# A nanobody against a helix-turn-helix protein

The target, a helix-turn-helix domain-containing protein: METYNPSTLLDEIQGLREEVRQVADFIKELKREYSVLEEKIELNSSDVMRLLGISKASLARWRDANAVPYRYVSCNHVLYPFKGLYIAVKSGRVTFKGFRRIEALQRLNAYKDGILKGYLGEDAQNLFEEL

The starting nanobody: QVQLAESGGGLVQAGGSLRLSCAASGRTSLILGMGWFRQAPGKERDFVAGIFWSNGNTYYADSVKGRFTITRDNYKNTLYLQMDSLKPEDTAVYYCKGLVFNLDEVRLEGVWGQGTLVTVSS

Backbone model:
Amino acid sequence: METYNPSTLLDEIQGLREEVRQVADFIKELKREYSVLEEKIELNSSDVMRLLGISKASLARWRDANAVPYRYVSCNHVLYPFKGLYIAVKSGRVTFKGFRRIEALQRLNAYKDGILKGYLGEDAQNLFEEL
Amino acid sequence: QVQLAESGGGLVQAGGSLRLSCAASGRTSLILGMGWFRQAPGKERDFVAGIFWSNGNTYYADSVKGRFTITRDNYKNTLYLQMDSLKPEDTAVYYCKGLVFNLDEVRLEGVWGQGTLVTVSS
């Protein structure tokens, strides 16, 4: 004999709502953590040149014009915050040939995503084994 | 462009110790982590130990926990594997592997060293 029990169904619905809330809270915390890590990403000069396909002279010109953020670690070692570099490319503050701007943005995003995988370290053994 | 070179392999008696080294050269700023694998004759290449640069966490295969210790020298861009209490079962070619961001392909990829032979006699 089948019986319908509204209070059992209500209990199941309430349990599901709590599970959804827990997942939502977890996702919110992950997004905050991801944002904090992204702000810490910095690139050296040679990586910027290769990633964006620009010359040493062009990168120096960008620094001289204050078109990109940068900081010296030592007299021969410059670091470029990822976020500021990305904004400079996206906004058009730096000069690119033809359609290179779109490709540069795609490459910067892929770099960020790759670096953040290493930072989070969640699937470390799987990364070693699969790659 | 990252190149890895292993050294430190050789012949050792059971119960002995060896220290393997893996020197990284080239664009080492692109290395996100490094680790060791080993391949015994007629077997598949198995994970041994790894370390990520970002969080410094170390990971070990169950078969080597408590006996092997992975460390890095940040200054020299060198990875070490200290192998203690060696058993004949540890006999294998040991390979260094780097998790490296490829700027040309814009993706993570694995880079392997040439391998170093470790033989543990009974």

The site is mostly helical, taking in target residues around D47, R50 and L51 and the stretch from R107 to L131. Numbering is sequential along each chain, including the nanobody. All structures and outcomes here are computed predictions, and none comes from an assay. Each mutant is built on the best design so far, the parent sequence, and compared with it.

## The CDR3 tip and CDR1

Problem: Estimate whether L103Q improves, impairs or maintains predicted binding.

Solution: It likely impairs predicted binding severely. In CDR3, L103 rests against target D47, R50, L51 and Y111, and its backbone hydrogen-bonds to R107. The mutant has no reliable pose, perhaps because a polar amide suits this partly greasy pocket poorly.

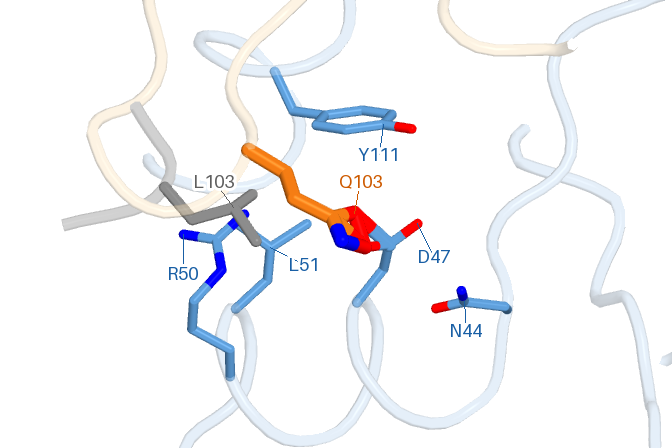
L103Q near target D47, R50, L51 and Y111, with the old side chain gray, the new one orange and target residues blue. These views use one predicted model apiece and draw its polar contacts as dashes; only those that persist from model to model count as bonds in the text.

Problem: Is the S29A mutant expected to bind less well than the parent?

Solution: Yes, weaker binding is predicted. S29 in CDR1 hydrogen-bonds to target D47. Alanine lacks the hydroxyl and keeps no lasting contact, which probably explains the loss.

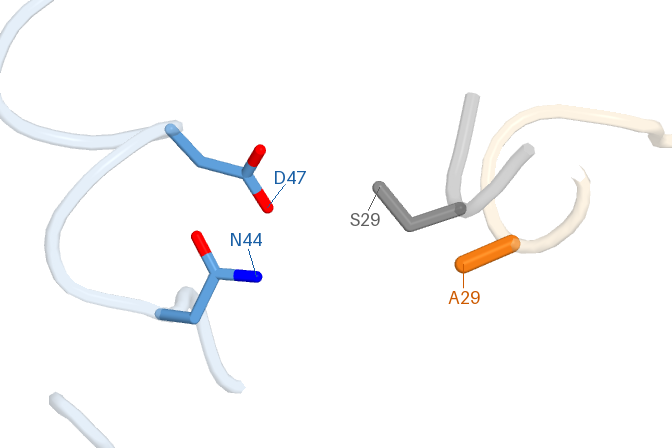
S29A beside target N44 and D47.

Problem: Does V106F improve predicted binding, or is it a liability?

Solution: It's a major predicted liability. V106 in CDR3 lies against target R107 and A110. With phenylalanine the binder cannot be placed confidently, suggesting too little room for a ring.

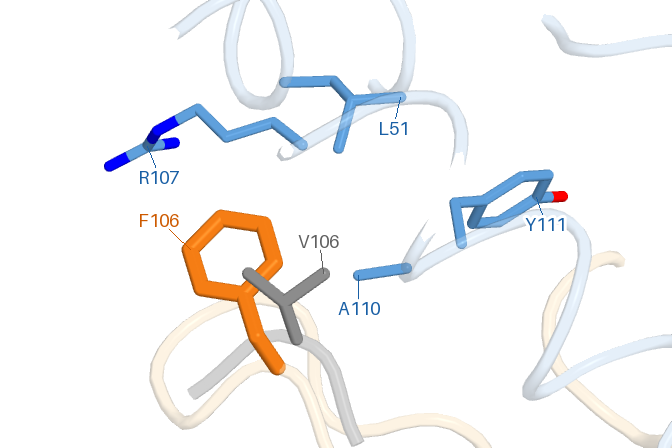
V106F near target R107, A110 and Y111.

Problem: Weaker or stronger, as modelled: the binder with S29V and F101Y?

Solution: Much weaker, by prediction, with no dependable pose. Valine cannot make serine's hydrogen bond to target D47, while tyrosine adds a hydroxyl where CDR3's F101 meets target A110, Y111 and G114. Either could be responsible.

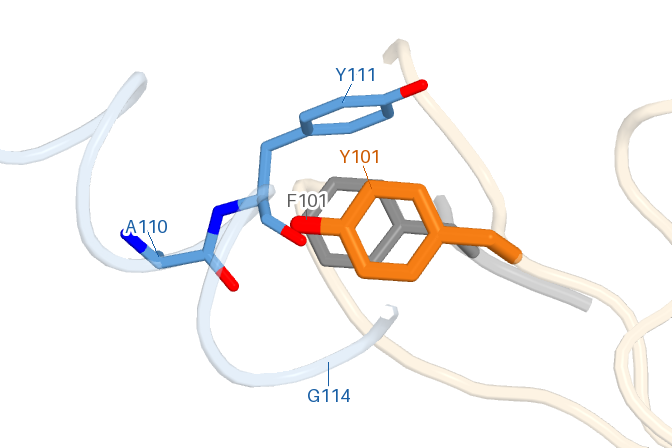
F101Y against target A110, Y111 and G114.

Problem: Rank V106D against the parent: which is predicted to bind more strongly?

Solution: The parent is, by far. Aspartate might seem a natural partner for target R107, but no convincing complex forms. Valine's snug nonpolar contact with R107 and A110 is apparently hard to replace with a charge.

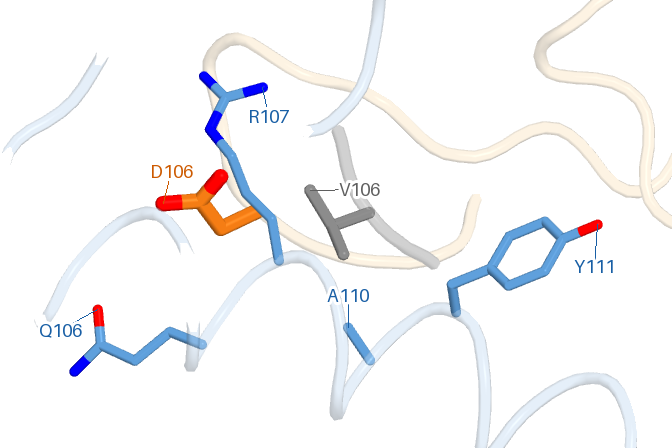
V106D near target Q106, R107, A110 and Y111.

## CDR2 and the neighbouring hydrophobic contacts

Problem: Estimate whether Y59T improves, impairs or maintains predicted binding.

Solution: It likely improves predicted binding, and this mutant becomes the parent. Y59 in CDR2 only grazes target G121, and threonine brushes A124 and Q125 instead. Binder N55 gains a hydrogen bond to the target's Y119 backbone, so the smaller residue may help the loop settle.

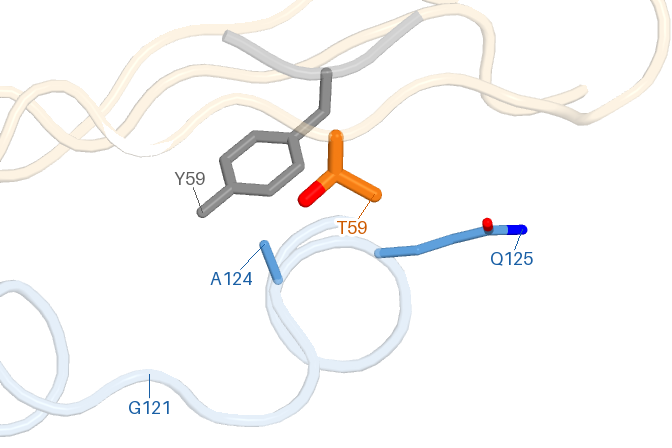
Y59T near target G121, A124 and Q125.

Problem: Is the mutant with L32F and L99K expected to bind less well than the parent?

Solution: Yes, far weaker binding is predicted. L32 in CDR1 touches target I115, and L99 in CDR3 nestles among target L127, F128 and L131. The mutant's pose is unresolved. A charge in that oily patch looks costly, but the bulkier F32 could also contribute.

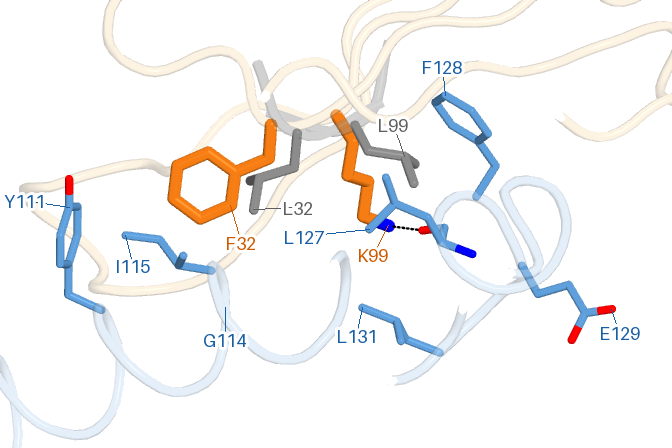
L99K and L32F near target I115, L127, F128 and L131.

Problem: Does T59S improve predicted binding, or is it a liability?

Solution: Neither; it's predicted to be neutral, so T59 stays. Both residues skim target A124 and Q125, suggesting that threonine's methyl matters little. A new backbone hydrogen bond from binder D104 to target R107 brings no clear benefit.

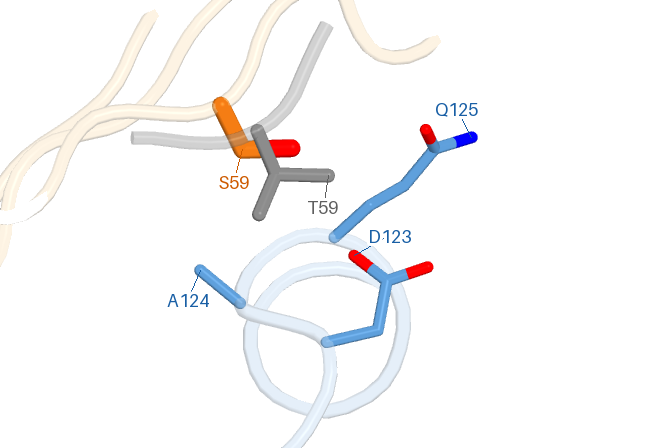
T59S near target D123, A124 and Q125.

Problem: Weaker or stronger, as modelled: the binder with V106R?

Solution: Far weaker, in the prediction, and without a trustworthy pose. Arginine puts a long, positive side chain where valine fits against target R107 and A110, so both crowding and repulsion are plausible.

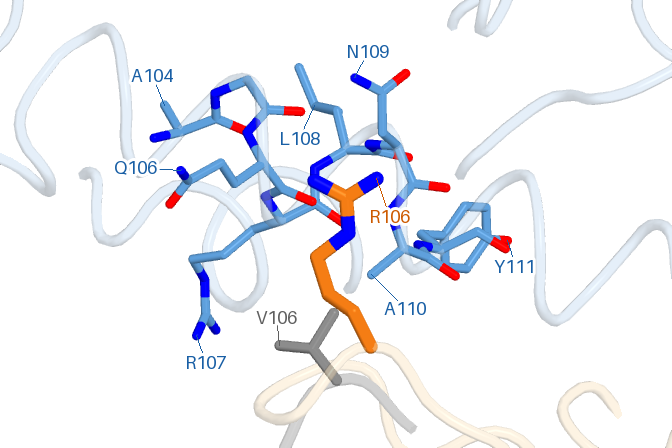
V106R laid onto the parent's pose, near target R107, A110 and Y111.

Problem: Rank L32F with D104P against the parent: which is predicted to bind more strongly?

Solution: The parent is predicted to be much stronger, and the mutant has no settled pose. Proline removes D104's salt bridge to target R50 and constrains CDR3, while phenylalanine may crowd target I115. Their effects cannot be separated.

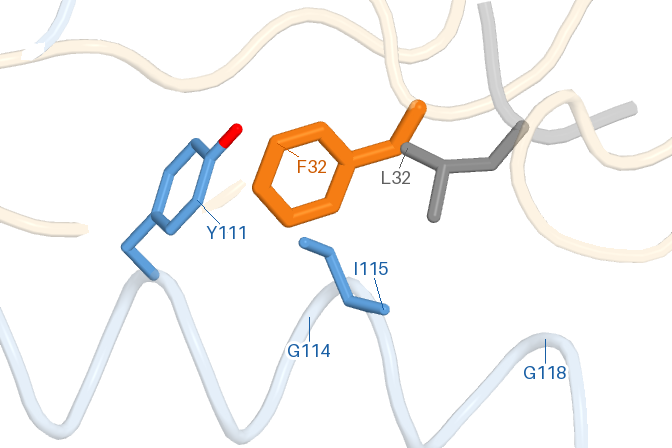
L32F near target Y111, G114, I115 and G118.

Problem: Estimate whether L99Y with V106W improves, impairs or maintains predicted binding.

Solution: The pair likely impairs predicted binding greatly. Large aromatics replace aliphatic contacts with target L127, F128 and L131 (position 99) and R107 and A110 (position 106), and no credible complex emerges. Tryptophan's bulk is suspect after V106F, though tyrosine may share the blame.

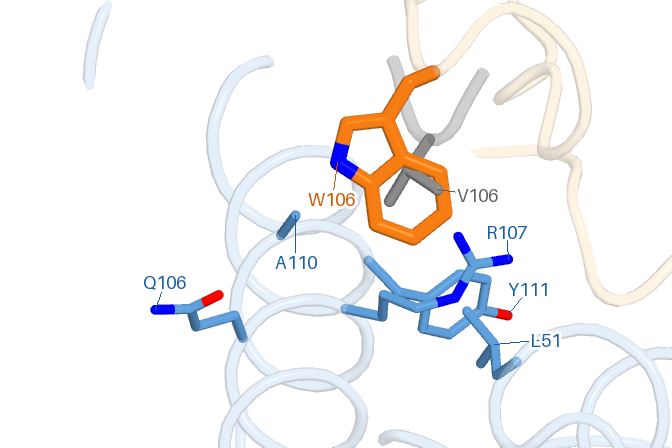
V106W near target L51, R107, A110 and Y111.

Problem: Is the I51V mutant expected to bind less well than the parent?

Solution: No, comparable binding is predicted, and the parent is kept. Either residue at this CDR2 position scarcely reaches target F128. Binder F52 loses contact with target G121, and N55 its bond to the Y119 backbone, at no evident cost, so that bond alone may not explain Y59T.

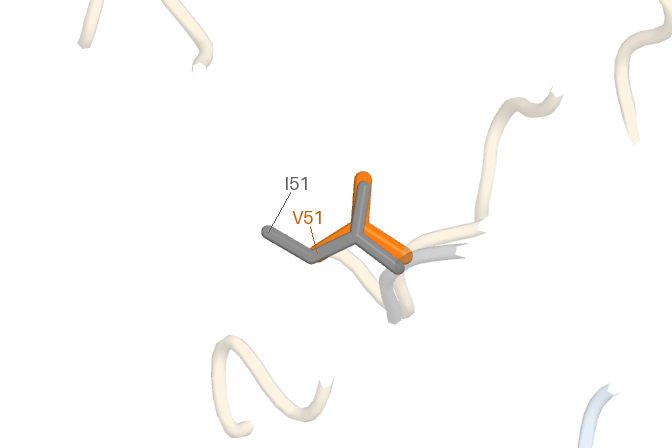
I51V, with no target residue close enough to be drawn.

## Across the three loops

Problem: Does L32I with L103I improve predicted binding, or is it a liability?

Solution: It improves predicted binding, and both mutations carry forward. I32 still touches target I115. I103 keeps target D47, R50, L51 and the backbone bond to R107, but drops Y111. Binder F52 and S54 lose contacts with target G121 and G118, respectively. Both swaps preserve hydrophobic character, but the contacts don't explain the gain, and neither mutation can be credited alone.

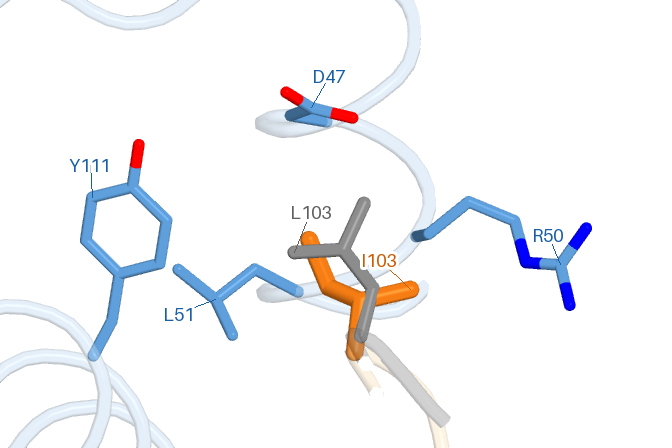
L103I against target D47, R50, L51 and Y111.

Problem: Weaker or stronger, by prediction: the binder with G35V and V106L?

Solution: Much weaker, as modelled, with an uncertain pose. G35 in CDR1 lies just within reach of target F128, and V106 sits on target R107 and A110. Both mutations add bulk, and either might disturb the fit.

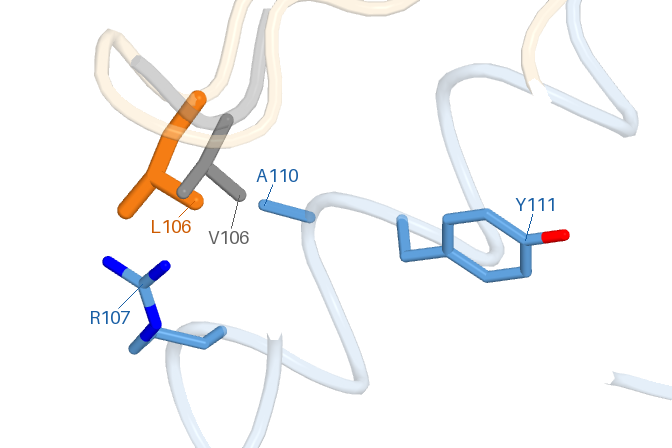
V106L near target R107, A110 and Y111.

Problem: Rank T59Y against the parent: which is expected to bind more strongly?

Solution: The parent is predicted to bind more strongly. Both side chains contact target A124. Binder R27 gains contact with target R50, while F52 loses target G118. This reversal supports the idea that CDR2 sits better with a small residue at 59.

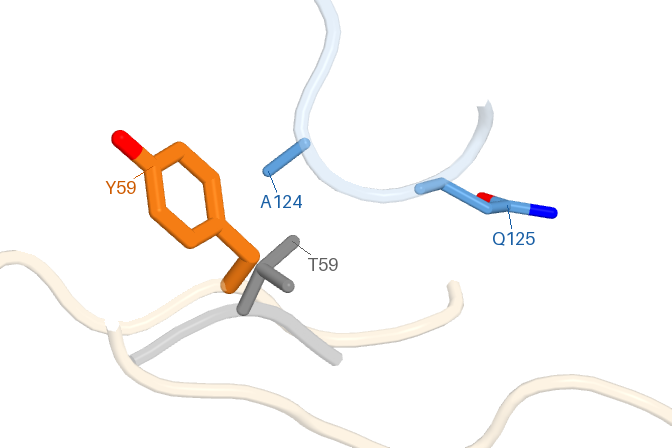
T59Y near target A124 and Q125.

Problem: Estimate whether T59Y with V106P improves, impairs or maintains predicted binding.

Solution: The pair likely impairs predicted binding. Y59 still touches target A124, proline keeps R107 but loses A110, and binder R27 again meets target R50. T59Y is unfavorable alone, so proline's share is unclear. The pose does survive, perhaps because proline is compact and nonpolar like valine.

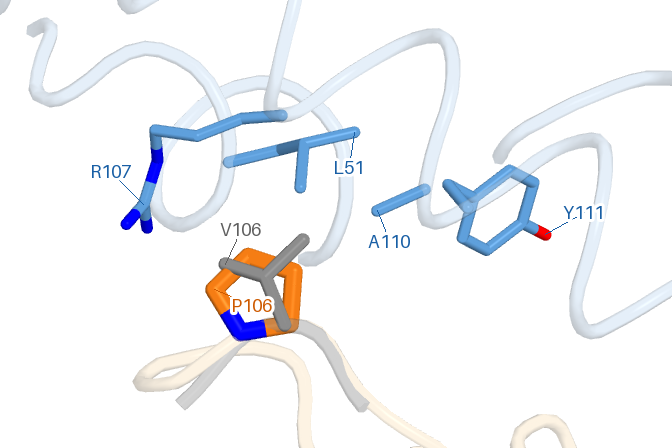
V106P near target R107, A110 and Y111.

Problem: Is the S29H mutant expected to bind less well than the parent?

Solution: No; better binding is predicted, and H29 is kept. Like serine in this parent, histidine hydrogen-bonds to target N44 and D47, but its ring also rests on D47, which plausibly helps. Binder F52 trades target G118 for G121 and E122, N55 pairs backbones with G118, and I103 loses its bond to R107.

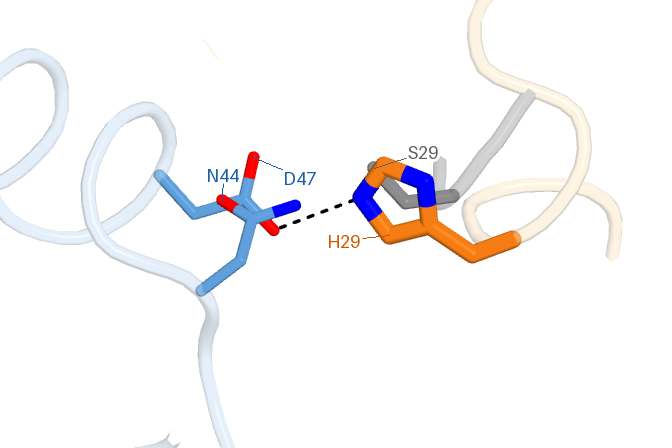
S29H beside target N44 and D47.

## The whole interface

The best design carries S29H, L32I, Y59T and L103I. It has a confidently modelled interface and is predicted to bind far better than the starting nanobody.

Its sequence: QVQLAESGGGLVQAGGSLRLSCAASGRTHLIIGMGWFRQAPGKERDFVAGIFWSNGNTTYADSVKGRFTITRDNYKNTLYLQMDSLKPEDTAVYYCKGLVFNIDEVRLEGVWGQGTLVTVSS

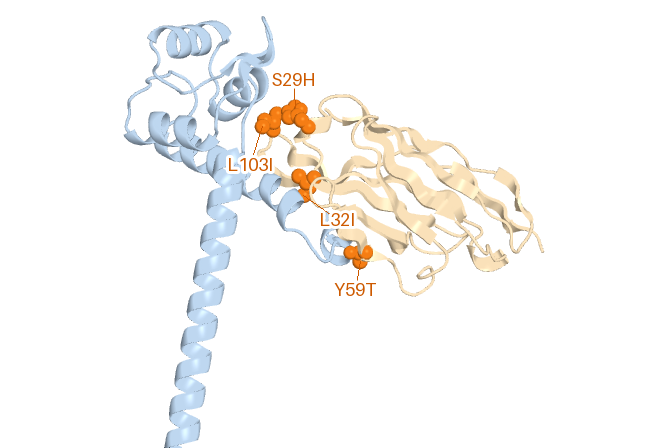
The final complex, with the target pale blue, the binder pale orange and the side chains that differ from the start as orange spheres.

The predictions favor a hydrophobic CDR3: L99 on target L127, F128 and L131, F101 on A110, Y111 and G114, and isoleucine or leucine at 103 beside L51. Binder I32 covers target I115, and framework F37 and F47 cover F128 and E129, though those two were never varied.

Polar contacts surround this core. Position 29 favors a hydrogen-bonding side chain for target N44 and D47, with histidine the best tried. Position 59 favors a small residue such as threonine or serine near target A124. Binder D104 pairs with target R50, and K97 bonds to the target backbone at F128 and L131, although neither was tested alone.

Above all, the predictions favor keeping compact valine at 106 and avoiding an aromatic ring or either charge there. They also argue against glutamine at 103, alanine at 29 and tyrosine at 59. Extra bulk at 32, 35, 99 or 101 deserves caution, but that evidence comes only from paired mutations.